The target was a YokU family protein from Bacillaceae, or possibly one domain of it: MQCKWCNSVNAFDSLEPAYWELPDGTRAVEMKDVPSIKCPDCDMVYIEEDMIEKIETHLMLINTKNLGATFTFKEFMDQPTLLKKNYFALNENS

The starting design was a 65-residue minibinder: QYYLNLPDHFVYLGATERILDGLVIVVFDLYNRIKDEYYRVRAVYKIDDGKPLSVQARDSEEPLQ

Co-folded model of the target and the binder:
Amino acid sequence: MQCKWCNSVNAFDSLEPAYWELPDGTRAVEMKDVPSIKCPDCDMVYIEEDMIEKIETHLMLINTKNLGATFTFKEFMDQPTLLKKNYFALNENS
Amino acid sequence: QYYLNLPDHFVYLGATERILDGLVIVVFDLYNRIKDEYYRVRAVYKIDDGKPLSVQARDSEEPLQ
Repeated sequence: MQCKWCNSVNAFDSLEPAYWELPDGTRAVEMKDVPSIKCPDCDMVYIEEDMIEKIETHLMLINTKNLGATFTFKEFMDQPTLLKKNYFALNENS
Repeated sequence: QYYLNLPDHFVYLGATERILDGLVIVVFDLYNRIKDEYYRVRAVYKIDDGKPLSVQARDSEEPLQ
């Protein structure tokens, strides 16, 4: 696929570590095996915008106290959301 | 000290940096001269290490110039 940075056509899907600040600002966490793009020609490893949005949306919906400082993308996405109807409570203004 | 190693068609417009949990978080604002596009890139570094640990890129939501 095409690299966003150097326009190489040799970029490929990879699983890589990444780091996020928790929404409450209390700590940073390491997430392992995040779906990423790696380019062998410029050595950049980066996460696409739609995946960033997915992760950050889920991060806002889970209880992060159950997570350690390091966890996998799978463990992260497997966390239950805080609310049974999490969008209903957040969507009162709609 | 904290940089992204990018091709010359990228222009660094600015950066903010802060430290959290022994990591340095830098948000770069970039412009791509070839595509006429703006980016906001969050990069994470170890203190005193110029090689990024992770990079998260978002296309700018601002209008193109």

The site centred on the target's strands, which carry Tyr19, Trp20 and Glu21 in one stretch and Met44 to Ile47 in another. Loops supplied Lys4, Trp5 and Arg27, and helices supplied Glu49, Ile52 and Glu56. The binder's fourth strand paired with the backbone of target Ile47, while its Leu6, Pro7 and Phe10 gathered around target Trp5. All structures and binding changes described here came from computation, and none was measured in the laboratory. Each step modified the best design so far, called the incumbent, and was compared with it.

With V44F installed in its third strand, the binder was predicted to bind better. Val44 had reached only target Tyr19, whereas phenylalanine lay against both Tyr19 and Trp20. The larger ring probably covered more of this aromatic patch. Nearby, binder Arg42 traded its hydrogen bond to the Tyr19 backbone for a salt bridge with target Glu56, and binder Ala57 paired with the backbone of target Ile47. The variant became the incumbent.

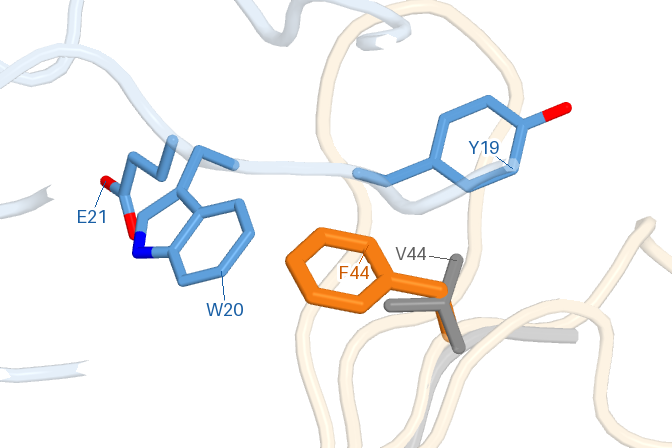
V44F beside target Tyr19, Trp20 and Glu21, with the old side chain in gray, the new in orange and the target's residues in blue. Only one of the repeated predictions is pictured each time, with dashes for its possible hydrogen bonds; only those that persist from model to model count as bonds in the text.

Computed against the incumbent, L20E was negative for binding. Leu20, in the binder's first strand, had rested against target Glu21, Arg27 and Ala28. Glutamate still touched Arg27 but lost Ala28 and brought a negative charge close to Glu21. Repulsion between the carboxylates was a likely cause, and leucine was retained.

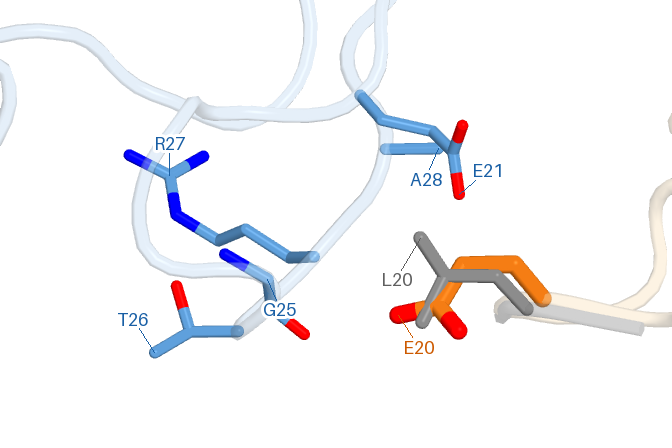
L20E with target Glu21, Arg27 and Ala28.

For the A57M variant, modelled binding to the target showed a large gain. Ala57, in the fourth strand, had touched target Lys4 and Trp5 and formed backbone hydrogen bonds with Ile47 and Glu49. Methionine preserved all of this and extended to Tyr46, suggesting that its flexible, nonpolar chain filled space that alanine had left empty. Binder Leu4, Asn5 and His9 also gained contacts around target Trp5 and Cys6. Met57 was carried forward.

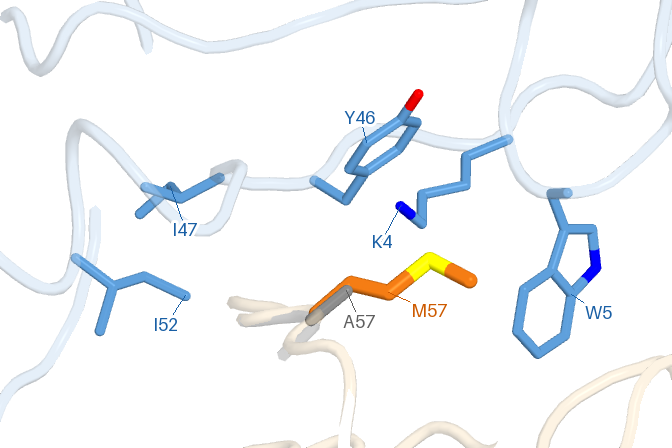
A57M among target Lys4, Trp5, Tyr46 and Ile47.

With D59R in place, the design was predicted to be an equivalent binder. Asp59, in the fourth strand, had formed a salt bridge with target Lys4 while lying near the like charge of Glu49. Arginine bridged to Glu49 instead and kept the backbone hydrogen bond to it. Exchanging one ionic partner for another apparently brought no net benefit, so aspartate stayed.

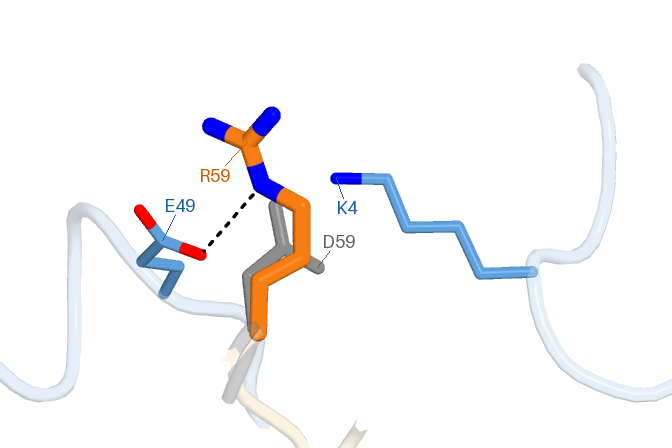
D59R with target Lys4 and Glu49.

The computed effect of L23G on binding was strongly negative. Leu23, in the second strand, had leaned on target Tyr19, and glycine made no stable contact. Binder Asp21 also lost its hold on target Arg27 and Ala28, and binder Phe44 left Trp20. Removing the side chain probably both uncovered Tyr19 and loosened the surrounding structure, since glycine supports strands poorly. The substitution was discarded.

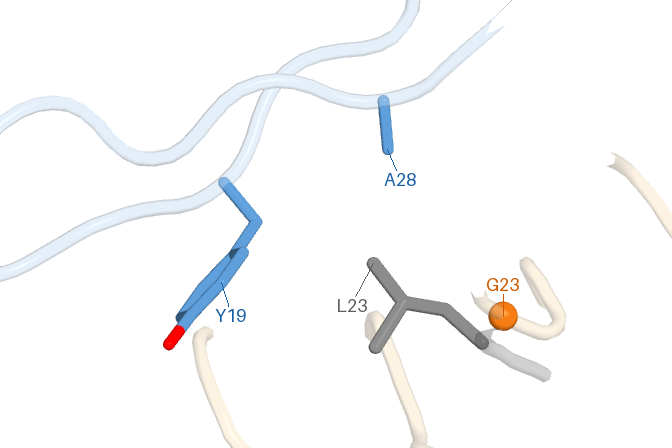
L23G near target Tyr19 and Ala28.

When L20V and Q56V were examined together, the result was a large loss in predicted binding. Val20 still touched target Glu21 but no longer reached Arg27. In the fourth strand, Val56 remained against target Trp20 and Ile52 but could not reproduce the glutamine's hydrogen bond to the Tyr19 backbone. Contacts with target Gln2, Lys4 and Trp5 also disappeared elsewhere. Neither substitution was tested alone, so the loss could not be apportioned, and both were dropped.

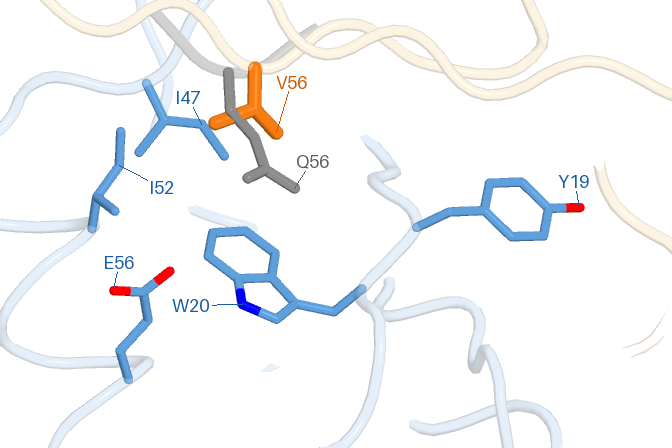
Q56V with target Tyr19, Trp20 and Ile52.

With M57Y installed, the binder was expected to bind far more weakly. Tyrosine touched the same target Lys4, Trp5 and Tyr46 as methionine, but the backbone pairing with Glu49 was lost, leaving that with Ile47. A rigid ring may have been too bulky for a space that suited a flexible chain, displacing the strand. Methionine remained.

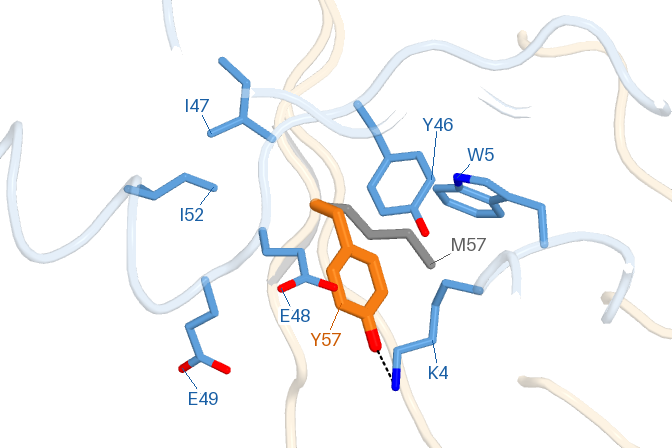
M57Y among target Lys4, Trp5, Tyr46, Ile47 and Glu49.

Set against the incumbent, D21L was computed to be very unfavorable for binding. Asp21, in a binder loop, had lain against target Arg27 and hydrogen-bonded to the Ala28 backbone. Leucine's side chain cannot form such a bond, which may explain the loss. However, the variant could not be placed reliably on the target, so its contacts were unknown. It was rejected.

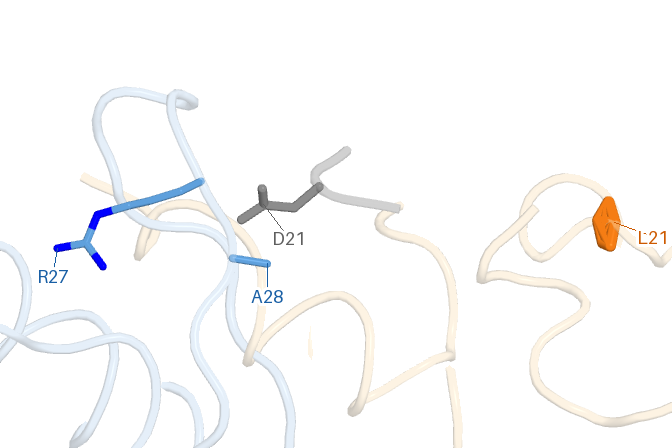
D21L, laid onto the earlier design's pose, beside target Arg27 and Ala28.

Modelled binding of the S54M variant showed a large loss. Ser54, in the fourth strand, had nestled against target Ala18 and Tyr19 and hydrogen-bonded to the Tyr19 backbone. Methionine added contact with Ile47 but gave up that bond, while binder Phe44 lost target Trp20 and binder Tyr39 lost target Lys4. The position seemed to suit a small polar group better than extra nonpolar bulk, and serine was kept.

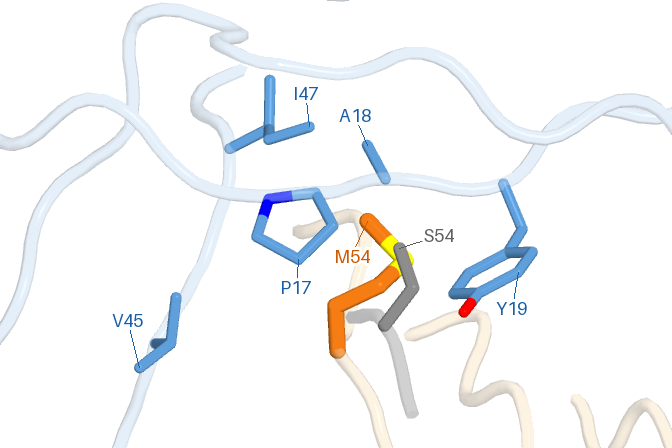
S54M with target Ala18, Tyr19 and Ile47.

With I34L in a loop, the binder was predicted to perform about as before. Both isoleucine and leucine only grazed target Asn7. A conservative exchange at the rim presumably altered little that the target could sense, and the incumbent stood.

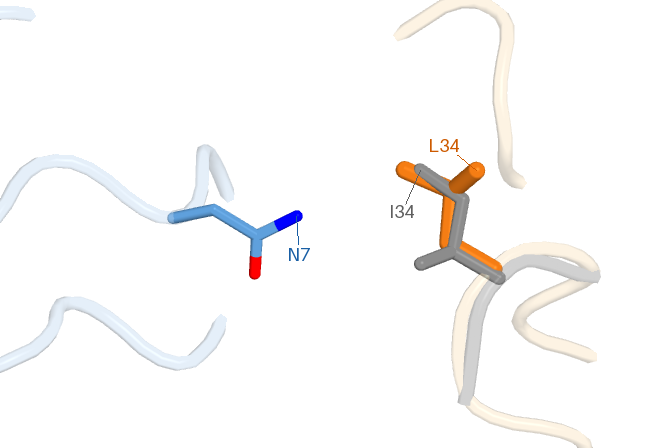
I34L beside target Asn7.

In the computed comparison, P7I was negative for binding. Pro7, in a binder loop, had sat against target Trp5, and isoleucine touched Cys6 as well. The contacts did not explain the decline, although proline's restraint on the loop backbone may have mattered. Proline was retained.

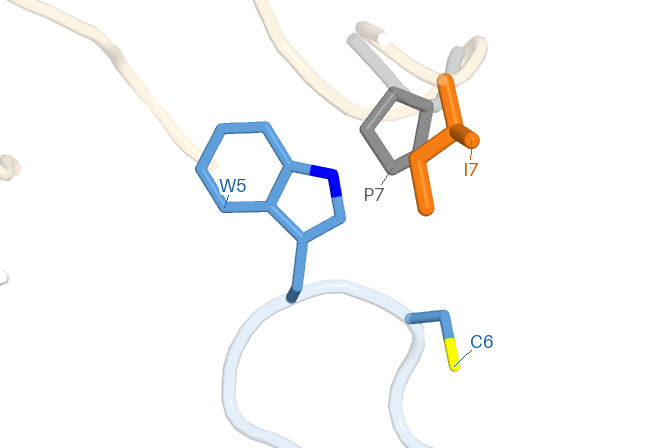
P7I with target Trp5 and Cys6.

For L4W, predicted binding was at parity with the incumbent. Tryptophan kept this loop position's contact with target Trp5 and reached Met44, but neighboring binder Asn5 lost its backbone hydrogen bond to Trp5. The gain and loss may have cancelled, and Leu4 stayed.

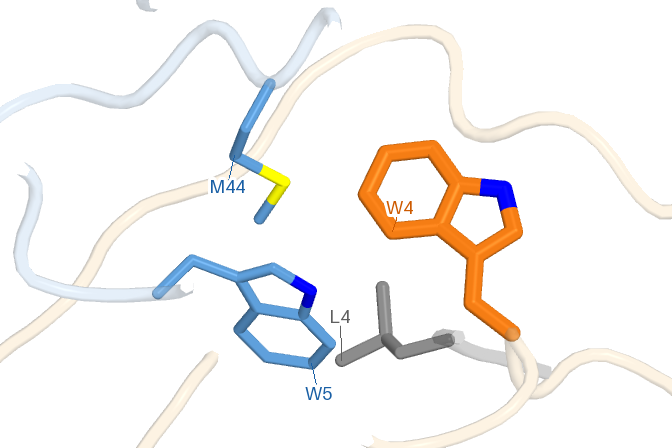
L4W with target Trp5 and Met44.

With E37D and R42M installed together in the third strand, the design was predicted to be an inferior binder. Glu37 had only brushed target Lys4, whereas Arg42 had formed a salt bridge with target Glu56. Neither replacement made a lasting contact with the target. The missing bridge was a plausible cause, though the step did not separate the substitutions. Both were set aside.

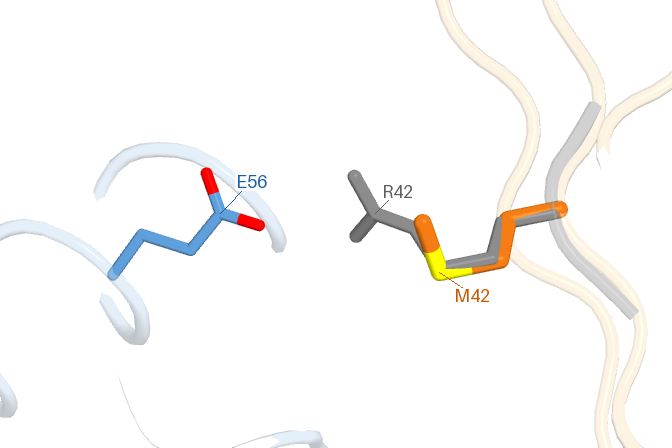
R42M near target Glu56.

Computed against the incumbent, R58Y reduced binding. Arg58, in the fourth strand, had touched target Ile52 and formed a salt bridge with target Glu56. Tyrosine lay against Ile52 and Glu49 but offered no positive charge, and binder Asp59 lost its backbone hydrogen bond to Glu49. This acidic helical surface appeared to prefer arginine, which was kept.

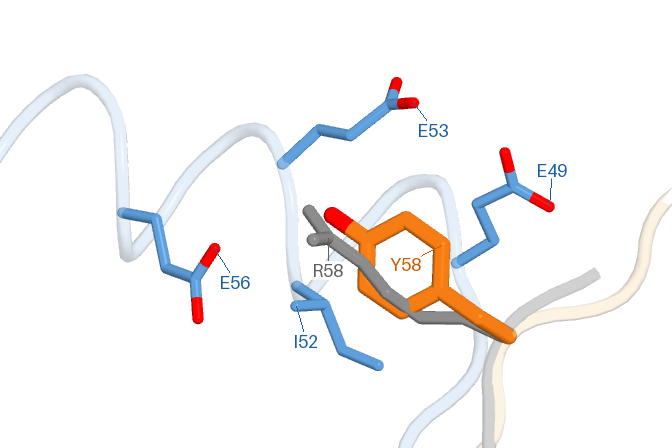
R58Y with target Glu49, Ile52, Glu53 and Glu56.

For the variant combining I34E and Q56E, modelled binding was essentially unchanged. Binder Glu34 gained a hydrogen bond to target Asn7. The binder's new Glu56 stayed against target Trp20 and Ile52, but lost the bond to the Tyr19 backbone and approached the like charge of the target's own Glu56, whose salt bridge with binder Arg58 disappeared. Opposing effects may have balanced, and neither substitution was adopted.

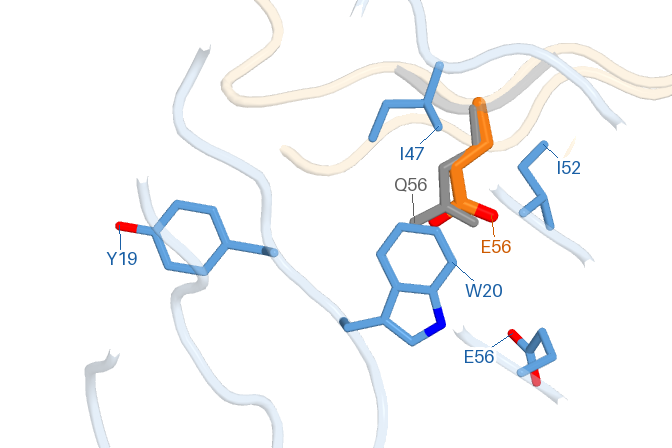
Q56E with target Tyr19, Trp20, Ile52 and Glu56.

With F44T installed, the binder was expected to bind less well. Threonine, similar in size to the original valine, likewise touched target Tyr19 without reaching Trp20. This supported the inference that position 44 benefited from a side chain large enough to span both rings. Phenylalanine remained.

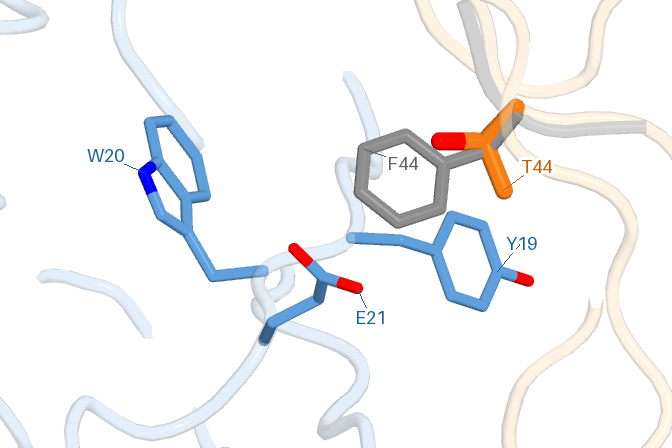
F44T beside target Tyr19, Trp20 and Glu21.

The computed outcome of Q56I together with D59R was flat for binding. Ile56 maintained contact with target Trp20 and Ile52 without the hydrogen bond to Tyr19, and Arg59 again bridged to target Glu49 in place of Lys4. Binder Arg42 switched its salt bridge from target Glu56 to Glu21. Since D59R alone had been neutral, the glutamine's hydrogen bond appeared dispensable in this setting. The incumbent was unchanged.

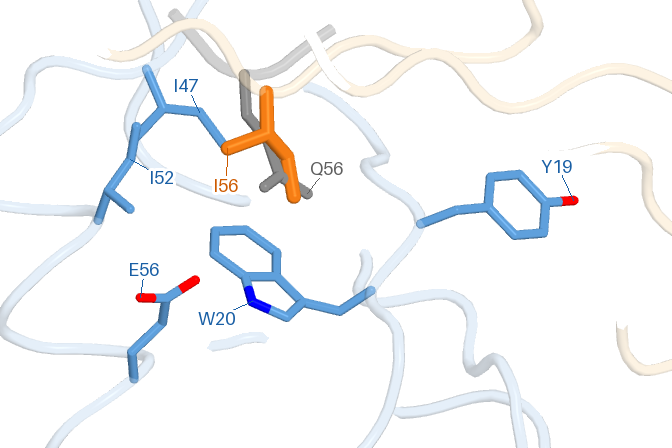
Q56I with target Tyr19, Trp20 and Ile52.

When L20H and R33I were examined together, predicted binding showed a gain. His20 kept the leucine's contacts with target Glu21 and Arg27, reached Gly25, and hydrogen-bonded to Glu21 and the Gly25 backbone. Loop position 33 had no persistent target contact as either arginine or isoleucine. Histidine's polar ring offered the more visible explanation, but no variant isolated it, so the credit belonged to the pair. Both entered the incumbent.

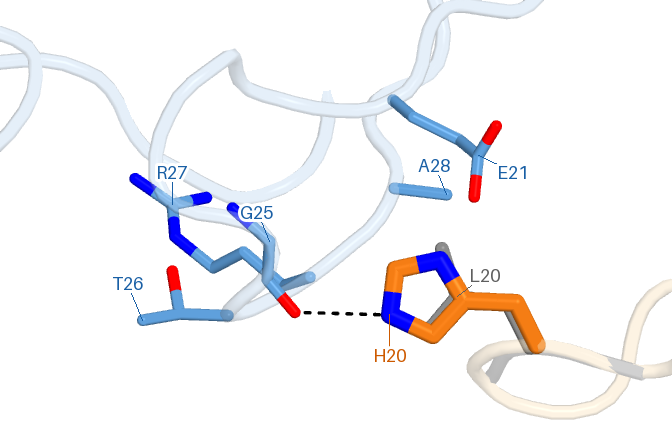
L20H with target Glu21, Gly25 and Arg27.

With S54I in place, the design was predicted to be an inferior binder. Isoleucine added contacts with target Val45 and Ile47, and binder Val55 gained backbone pairing with Val45. Yet the serine's hydrogen bond to the Tyr19 backbone was lost, as it had been with methionine, and binder His20 no longer lay against target Gly25. Extra nonpolar contact again seemed insufficient compensation, and serine stayed.

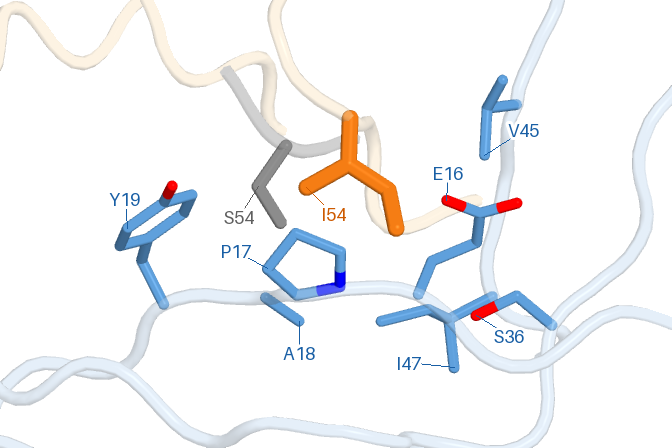
S54I with target Ala18, Tyr19, Val45 and Ile47.

The best design overall carried L20H, R33I, V44F and A57M, and was predicted to bind far better than the start, with a confidently modelled interface: QYYLNLPDHFVYLGATERIHDGLVIVVFDLYNIIKDEYYRVRAFYKIDDGKPLSVQMRDSEEPLQ

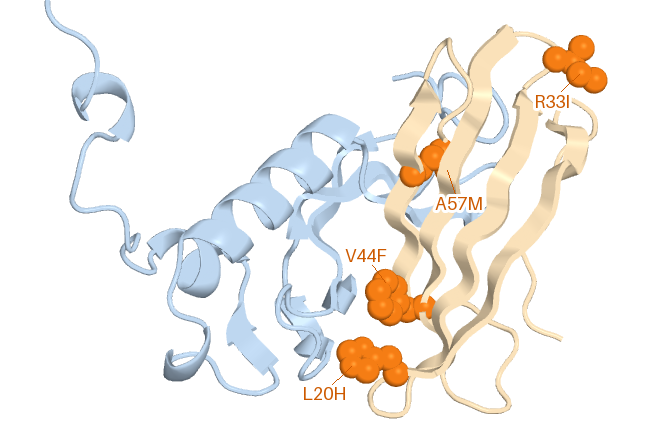
The whole final complex, with the target in pale blue, the binder in pale orange and the side chains that differ from the start as orange spheres.

For this target, the predictions favored a binder whose fourth strand paired with the backbone of target Ile47 and Glu49, with nonpolar side chains fitted to the aromatic residues nearby. Binder position 57 was best served by flexible methionine against target Trp5 and Tyr46, position 44 by an aromatic ring spanning target Tyr19 and Trp20, and position 23 by leucine against Tyr19. Proline was preferred at position 7, beside target Trp5.

Around these, the predictions favored specific polar groups on the binder: small Ser54 at the target's Tyr19 backbone, Asp21 at its Ala28 backbone, and Arg58, probably with Arg42, facing its Glu56. Histidine at position 20, tested only alongside Ile33, suited target Glu21 and Gly25. Binder positions 4, 34 and 59 tolerated the alternatives tried, as did position 56 in some combinations. The predictions argued against an acid at 20, leucine at 21, glycine at 23, a small side chain at 44, nonpolar bulk at 54 and tyrosine at 57 or 58.